# Nanobody variants against CutA

The target is the bacterial divalent-cation tolerance protein CutA.

Target sequence: MQEEPVGHVVSGETPSLEAAQVVLVYVTAPTPDEGERMAQRLVEERLAACVNVVGGVASFYWWEGLVQREGEVLLLVKTRAAVLERLVARVRELSSYEVPASSALPVVGGNPEYLRWVVREVRA

Starting nanobody, numbered sequentially along the chain like the target: QLQLVESGGGLVQAGGSLRLSCTASGSVAAAGWFRQGPGKEREFVAVIYWYIPYTYYVDSVKGRFTISRDNAKNTLYLQMNSLKSEDTAVYYCAAVADDDPLNIMWGKGTRVTVSS

The predicted pose of the binder on its target:
């Protein structure tokens, strides 16, 4: 049982060992259809516990001397740090982009019940 | 079951340094250090993310303590510099195993006493 050893860990700014196992991965896709297909596959394959697909994203970046504006969708991928390399590789396979964005962000804390759920759903 | 053995505690004068070690018996997915001072609740000190290059510290130890690991020895370290009397505590290693990631395992602790 985990509850006794950690019952007094923390207040405020304390990361947890649950959070240290979880990453949020920022992924973009060119269309809603592709984003949703990617999200479906990542969850089905147990590479992610959850993927939010967010539309209405405008991306601004320099290309050939001009700032471009392109519409995209954003995928917020909740997964285990242990599978990050596999997840990034799978995004590359599923994406129509030659160099798809896949950027991992540390999770420093949060609802421990949710974080444990993320860990449980992802197959390492 | 993952087992954790801390060492390196002792008595040290304020301003001094000490290095704690924690050796794990198996694969680790995340690990950190916690401490419990006299009459206080156990509190977080530092955590190392095993699969990404990220560490995090409680504010009171930033710039003085460094968490690190040696994968070949399966060992977690806490380098404690510029020690203060308020750092006096029992220091605990905590970790989760790759193959049992829902269970946090704790060491038995190592005592650090900082004298004035």
């Amino acid at each position: 049982m985990q509850e006794e050893p950690v019952g007094h860990v923390v207040s405020g700014e304390t990361p947890s060992l649950e959070a240290a196992q979880v990453v949020l991965v920022y992924v973009t896709a060119p269309t809603p259809d592709e984003g949703e297909r990617m999200a479906q596959r990542l969850v089905e394959e147990r590479l992610a516990a959850c993927v939010n697909v967010v539309g209405g994203v405008a991306s601004f970046y320099w290309w050939e001397g001009l700032v471009q504006r392109e519409g995209e969708v954003l995928l917020l991928v909740k997964t285990r740090a242990a599978v990050l390399e596999r997840l990034v590789a799978r995004v590359r396979e599923l994406s129509s982009y030659e160099v798809p964005a896949s950027s991992a962000l540390p999770v420093v804390g949060g609802n421990p019940e949710y974080l444990r759920w993320v860990v449980r759903e992802v197959r390492a | 079951q993952l087992q954790l053995v801390e060492s390196g505690g002792g008595l040290v004068q304020a301003g001094g340094s000490l290095r704690l070690s924690c050796t794990a018996s198996g694969s680790v997915a995340a690990a950190g250090w916690f401490r419990q001072g006299p009459g206080k609740e156990r509190e977080f000190v530092a955590v190392i993310y095993w699969y990404i290059p990220y560490t995090y510290y409680v504010d009171s130890v930033k710039g003085r303590f460094t968490i690190s690991r040696d994968n070949a020895k399966n060992t977690l370290y806490l380098q404690m510099n510029s020690l203060k009397s308020e750092d006096t505590a029992v220091y605990y290693c905590a970790a989760v195993a790759d193959d049992d990631p829902l269970n946090i395992m704790w060491g038995k602790g190592t005592r650090v006493t900082v004298s004035s």

All structures and binding effects here are predictions drawn from computer-built complexes, not measurements.

1. We begin with Y49K, which is predicted to bind worse than the starting design, our first reference. The binder's Tyr49 rests against the target's Ala19, Ala20, Pro106 and Val107, and forms a hydrogen bond to the Val107 backbone. With lysine, the complex cannot be modelled reliably, so we have no new contacts to inspect. A charged side chain plausibly suits this nonpolar patch poorly.

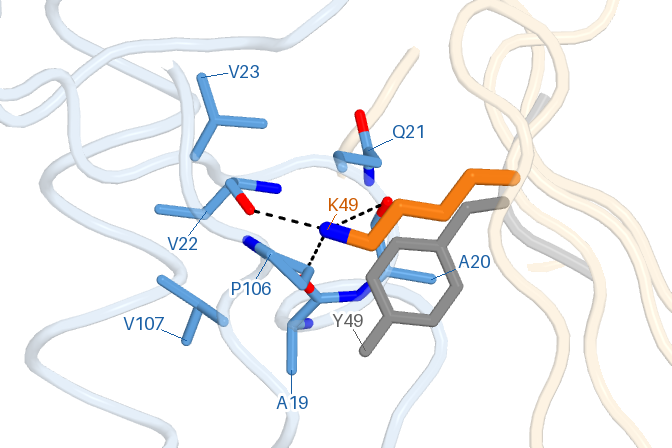
Y49K near target Ala19, Ala20, Pro106 and Val107, with the old side chain in gray, the new one in orange and the target's residues in blue. In every panel, a dashed line is a polar contact in that particular model; a bond that most other predictions lack is treated as absent in the text.

2. Next comes P101I, a predicted loss. The binder's Pro101 lies against target Arg80 and Val119, while its backbone makes a hydrogen bond to target Gln21. The variant's position on the target is uncertain, but we can infer that proline's rigid ring holds the loop in a useful shape that isoleucine does not maintain.

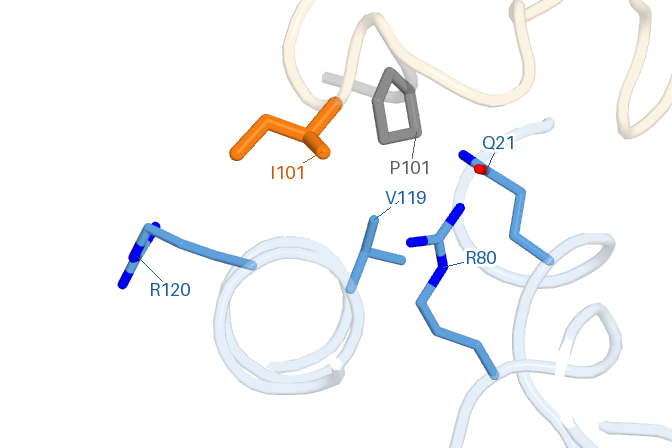
P101I laid onto the earlier design's pose, beside target Gln21, Arg80, Val119 and Arg120.

3. A29E is predicted to stabilize the complex. The binder's Ala29 only grazes target Gln21. The longer glutamate lies along that residue, hydrogen-bonds to it and forms a salt bridge with target Arg80. Placing a negative charge within reach of the arginine is a likely source of the benefit, and this variant becomes the reference.

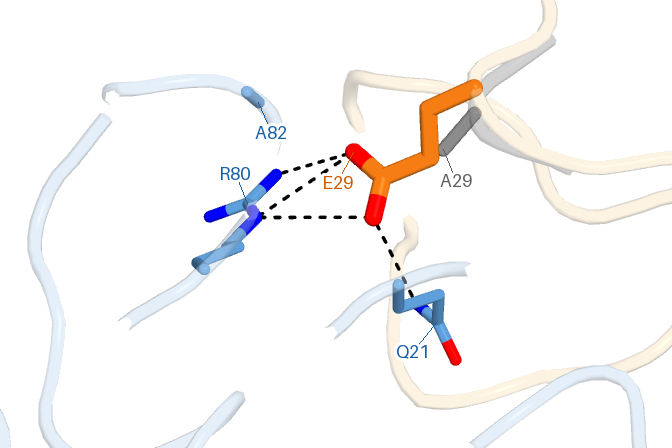
A29E with target Gln21, Arg80 and Ala82.

4. At the same position, E29W gives a large predicted loss. It removes the carboxylate that pairs with target Arg80, along with the glutamate's hydrogen bond to target Gln21. No dependable arrangement emerges for the tryptophan variant, so we cannot separate the cost of the missing charge from that of the added bulk. We keep Glu29.

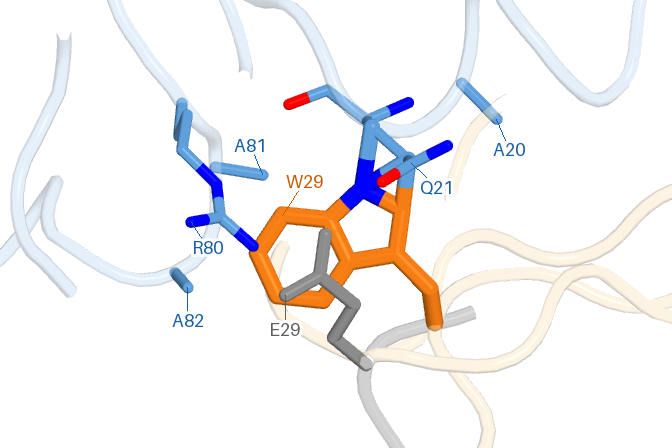
E29W among target Ala20, Gln21, Arg80, Ala81 and Ala82.

5. The pair A31V+A95V is predicted to bind far worse. Both binder alanines make only glancing contact with target Leu17, and the valine variant cannot be placed on the target with confidence. Branched side chains may crowd the interface or the nanobody's own fold, but the contacts do not settle this, and either mutation could be responsible.

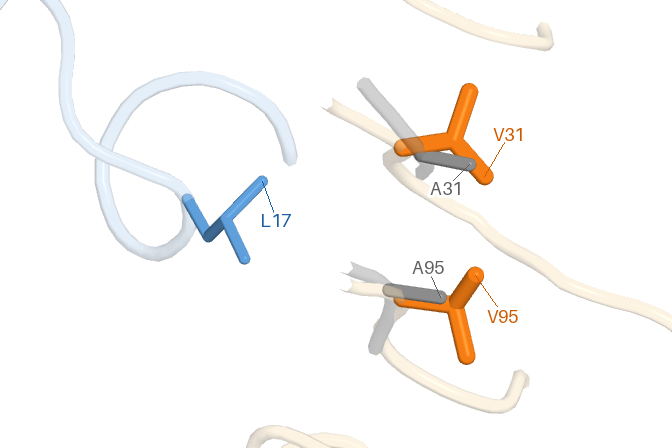
A31V+A95V with target Leu17.

6. With Y56N we get a predicted gain. The binder's Tyr56 sits against target Pro15 and Val108, whereas the smaller, polar asparagine just brushes Val108. Contact shrinks while the prediction improves, so the contacts do not explain this result. Asn56 joins Glu29 in the new reference.

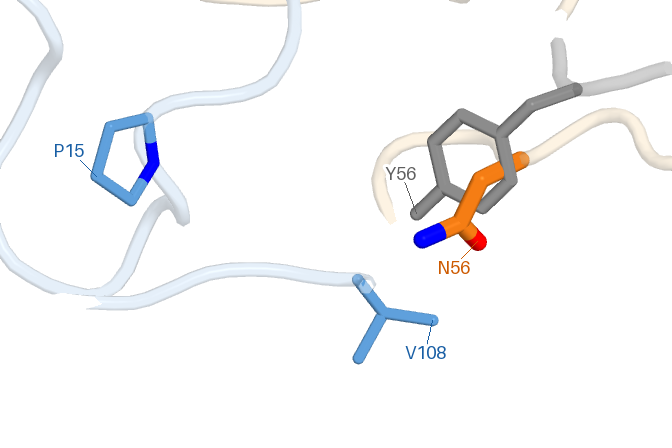
Y56N beside target Pro15 and Val108.

7. V47E is predicted to destabilize the complex severely. The binder's Val47 lightly touches target Ser16, Leu17 and Ala20. Glutamate skims the same residues and Pro15 without finding a charged partner, and the binder's Phe34 loses its contact with Leu17. The likely problem is an unpaired charge next to a mostly nonpolar surface, where it would shed water and get little in return.

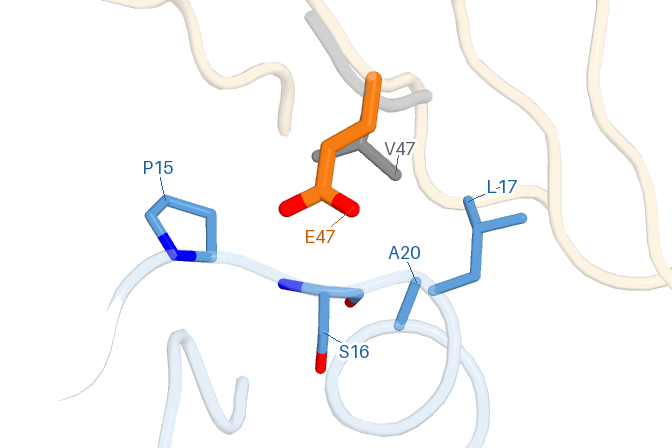
V47E facing target Pro15, Ser16, Leu17 and Ala20.

8. Y54P+L102F brings a large predicted loss. The binder's Tyr54 spans target Pro106 and Val108, but proline reaches only Pro106. Phe102 meets target Val119 and Arg120, as leucine does. Elsewhere, the binder's Val47 gains contact with target Leu17, and its Tyr49 trades target Ala19 for Pro106. Losing the ring at 54, or constraining the backbone there, could be costly, though we cannot rule out Phe102.

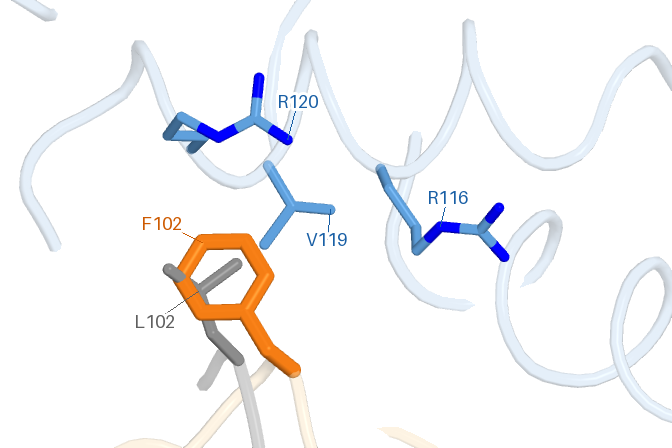
The L102F mutation with target Arg116, Val119 and Arg120.

9. Now take Y49S+D98L, which is predicted to bind better. Ser49 gives up tyrosine's contacts with target Ala19 and Val107, but stays against Ala20 and hydrogen-bonds to its backbone. Leu98 keeps the bond from its own backbone to target Arg80, which needs no particular side chain. The binder's Glu29, Val47 and Ile52 gain contacts with target Ala82, Leu17 and Ala81, respectively, although Glu29 loses its hydrogen bond to Gln21. A smaller residue at 49 may let the surfaces settle closer, but neither mutation is tested alone. Both go into the reference.

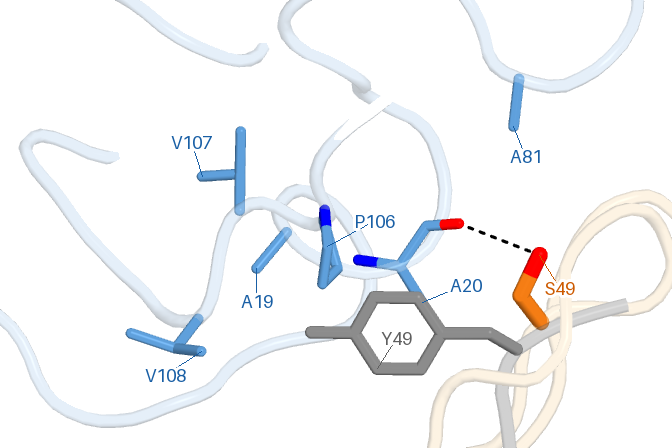
The Y49S mutation among target Ala19, Ala20, Ala81, Pro106, Val107 and Val108.

10. For N56P, the outcome is a predicted loss. In the current reference, the binder's Asn56 rests on target Pro15, and proline does too. The difference appears elsewhere: the binder's Ala30 and Ser49 both lose contact with target Ala20, and the serine's hydrogen bond goes as well. Proline's restricted backbone may alter how the neighbouring segment sits.

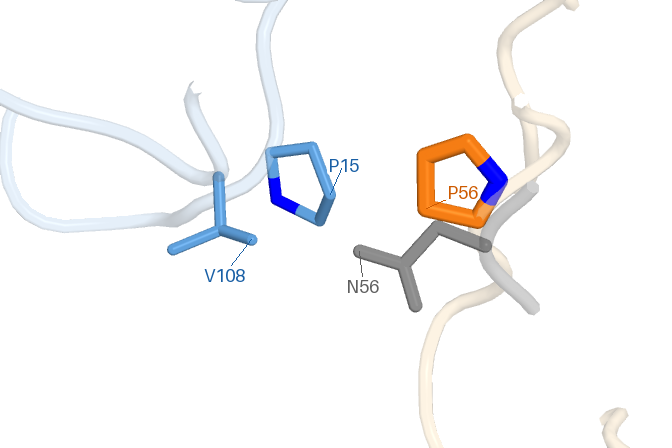
N56P next to target Pro15 and Val108.

11. Y54F leaves predicted binding essentially unchanged. In the reference, the binder's Tyr54 covers target Ala20, Pro106 and Val108 and hydrogen-bonds to the backbone of Val107. Phenylalanine keeps the nonpolar contacts and loses only that bond, which suggests that the ring matters more than its hydroxyl. The reference retains tyrosine.

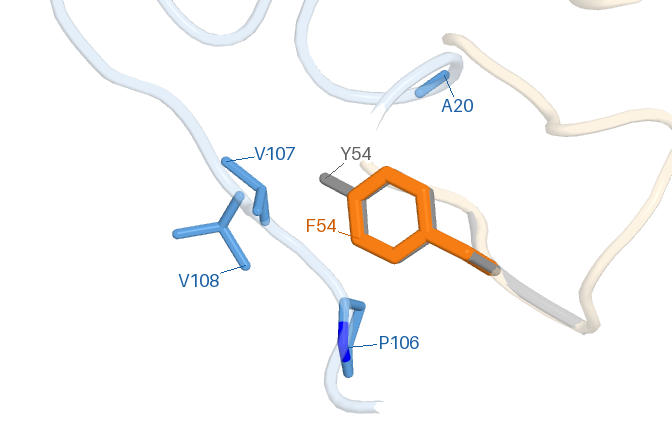
Y54F with target Ala20, Pro106, Val107 and Val108, the old binder laid onto the new pose.

12. E29N+L102W is predicted to bind much worse. Asn29 touches and hydrogen-bonds to target Gln21, but lacks the Arg80 salt bridge and the Ala82 contact. Trp102 stays against target Arg116 and Arg120 while losing Val119. The binder's Pro101 also loses its backbone bond to Gln21, although its Val96 picks up target Leu17. The missing charge fits what we have seen at 29, but the bulky tryptophan may contribute too.

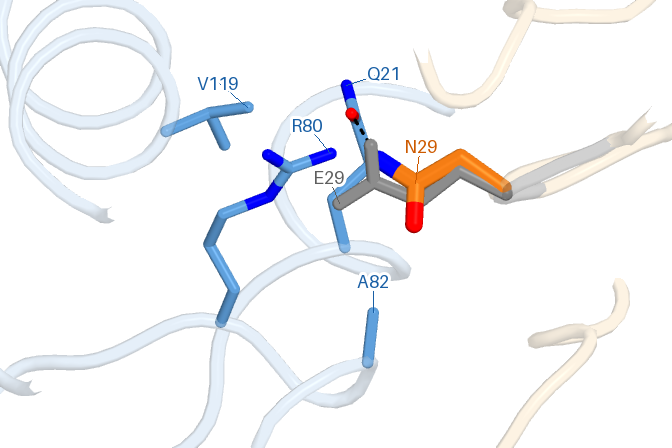
The E29N mutation with target Gln21, Arg80, Ala82 and Val119, the old binder laid onto the new pose.

13. G32E+Y51S is predicted to bind about as well as the reference. Where the binder's Gly32 hardly reaches target Leu17, glutamate lies against it and hydrogen-bonds to Ser16. Meanwhile, Ser51 keeps tyrosine's contact with target Ala81 but not Ala82, and the binder's Ala30 comes away from target Ala20. The mutations may offset each other, or both may matter little. Neither is carried forward.

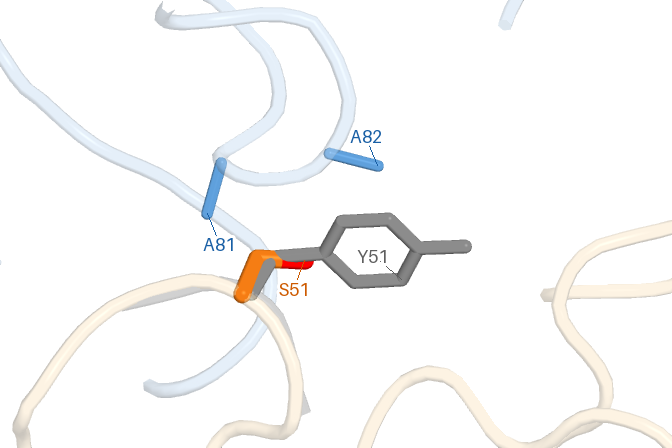
The Y51S mutation beside target Ala81 and Ala82, with the old binder superimposed on the new pose.

14. Y51L is predicted to destabilize the complex. Leucine touches target Ala81 and Ala82 just as tyrosine does, but the binder's Glu29 loses its contact with Ala82. A branched side chain may fit these small residues less well than a flat ring. Since serine is tolerated alongside G32E, however, we cannot call the ring essential.

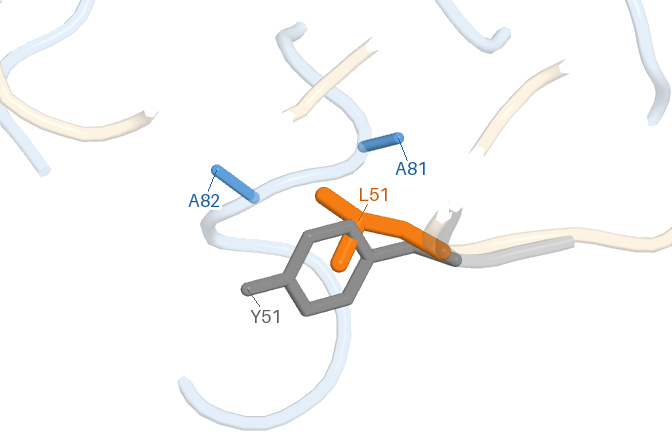
Y51L beside target Ala81 and Ala82, with the old binder superimposed on the new pose.

15. A31T+S49Q produces a predicted loss. Thr31 grazes target Leu17 as alanine does, and Gln49 preserves serine's contact and hydrogen bond with target Ala20. Yet the whole binder shifts. Its Ala30 and Tyr54 leave Ala20 and its Tyr51 leaves Ala81, while its Phe34 and Val96 meet target Thr14 and Leu17, and its Arg42 forms a salt bridge with target Glu13. Perhaps the longer glutamine keeps its bond by displacing the binder, though Thr31 could also play a part.

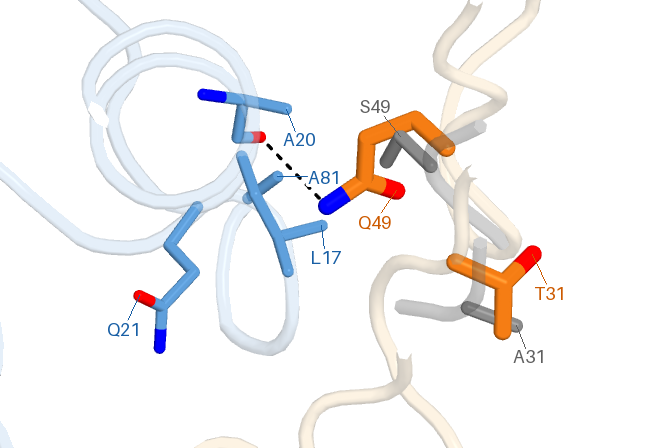
A31T+S49Q with target Leu17, Ala20, Gln21 and Ala81.

16. With E29Q+S49I, the predicted loss is large. Gln29 hydrogen-bonds to target Gln21 and Arg80 but, being neutral, cannot form the salt bridge. Ile49 touches target Ala20 without bonding to its backbone. The binder shifts again: its Ala30 and Tyr54 lose Ala20, and its Val96 replaces Val47 against target Leu17. Each mutation removes a polar interaction of the reference, so both may share the cost.

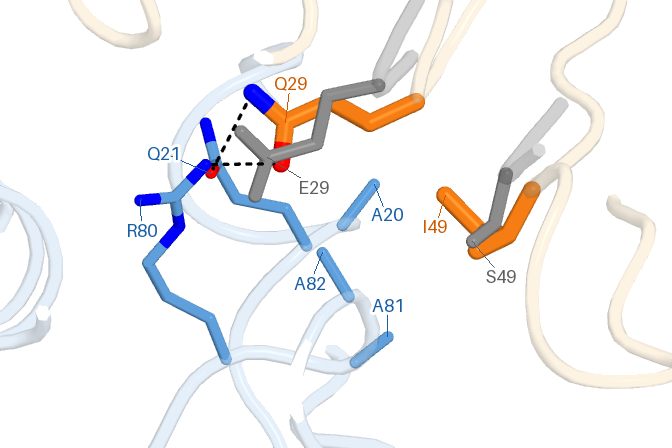
E29Q+S49I with target Ala20, Gln21, Arg80, Ala81 and Ala82.

17. I48N+S49F is predicted to destabilize the complex greatly. The binder's Ile48 scarcely meets target Ala20, and asparagine makes no consistent target contact. Phe49 spreads over target Ala19, Ala20 and Pro106 but lacks serine's hydrogen bond, while the binder's Ile52 and Tyr54 lose target Ala81 and Ala20, respectively. The ring may crowd its neighbours, and a polar residue at 48 may disturb the nanobody's own packing.

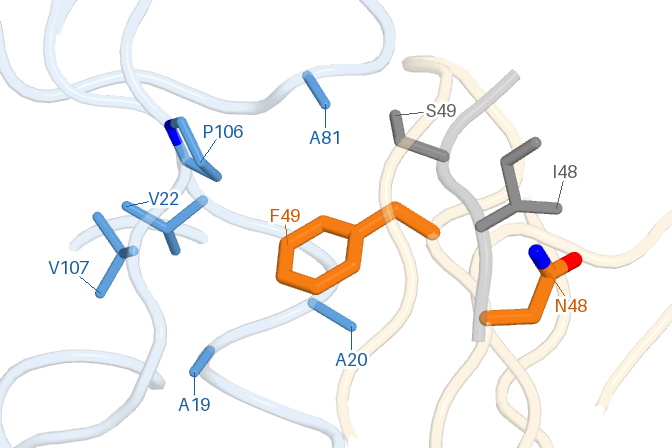
I48N+S49F near target Ala19, Ala20, Ala81 and Pro106.

18. I48F is predicted to bind worse. Isoleucine and phenylalanine both make only marginal contact with target Ala20, so the interface offers no clear explanation. Position 48 may act mainly within the nanobody, supporting the segment that carries Ser49. The reference keeps isoleucine.

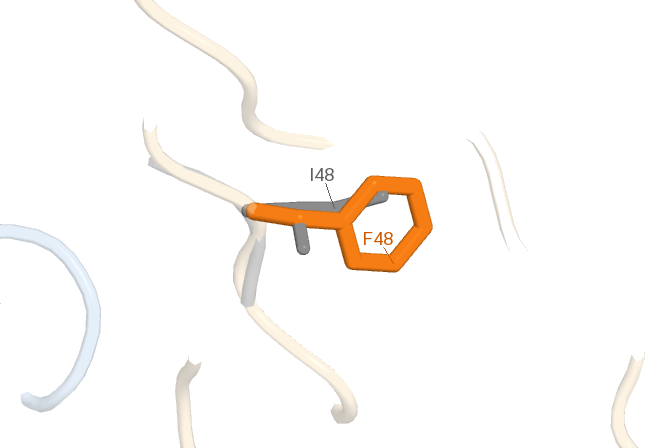
I48F, with no target residue close enough to be drawn.

The best design overall is variant 9, which carries A29E+Y49S+Y56N+D98L. It is predicted to bind far better than the start, and its interface is modelled with confidence.

Final sequence: QLQLVESGGGLVQAGGSLRLSCTASGSVEAAGWFRQGPGKEREFVAVISWYIPYTNYVDSVKGRFTISRDNAKNTLYLQMNSLKSEDTAVYYCAAVALDDPLNIMWGKGTRVTVSS

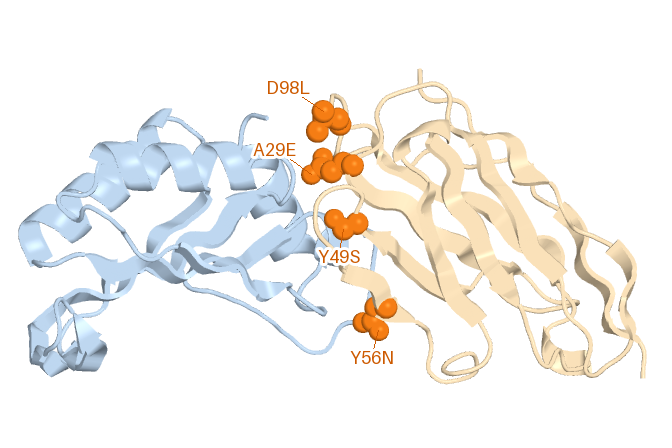
The whole final complex, with the target in pale blue, the binder in pale orange and the side chains that differ from the start as orange spheres.

So what does CutA want from a binder? The predictions favor a close fit to a largely nonpolar surface, with well-placed polar anchors. The clearest is glutamate at binder position 29, paired with target Arg80. At 49 they lean toward a small hydrogen-bond donor, serine, against the backbone of target Ala20, although that evidence comes from paired mutations. They favor proline at 101, whose backbone bonds to target Gln21, while the backbone at 98 bonds to Arg80 with either aspartate or leucine.

Around these anchors, the favored design has an aromatic ring at 54, tyrosine or phenylalanine, over target Ala20, Pro106 and Val108. The binder's Tyr51 covers target Ala81 and Ala82, its Val47 and Ile104 meet target Leu17, and its Leu102 lies against target Arg116, Val119 and Arg120. Near target Pro15, asparagine at 56 is preferred to tyrosine or proline.

The predictions argue against charge at 47 or 49, losing the charge at 29, and replacing Ile48. With less certainty about the individual mutations, they also disfavor bulk at 49, proline at 54, aromatic rings at 102 and branched residues at 31 and 95. Above all, they favor side chains that leave their neighbours seated against the target, especially around its Ala20.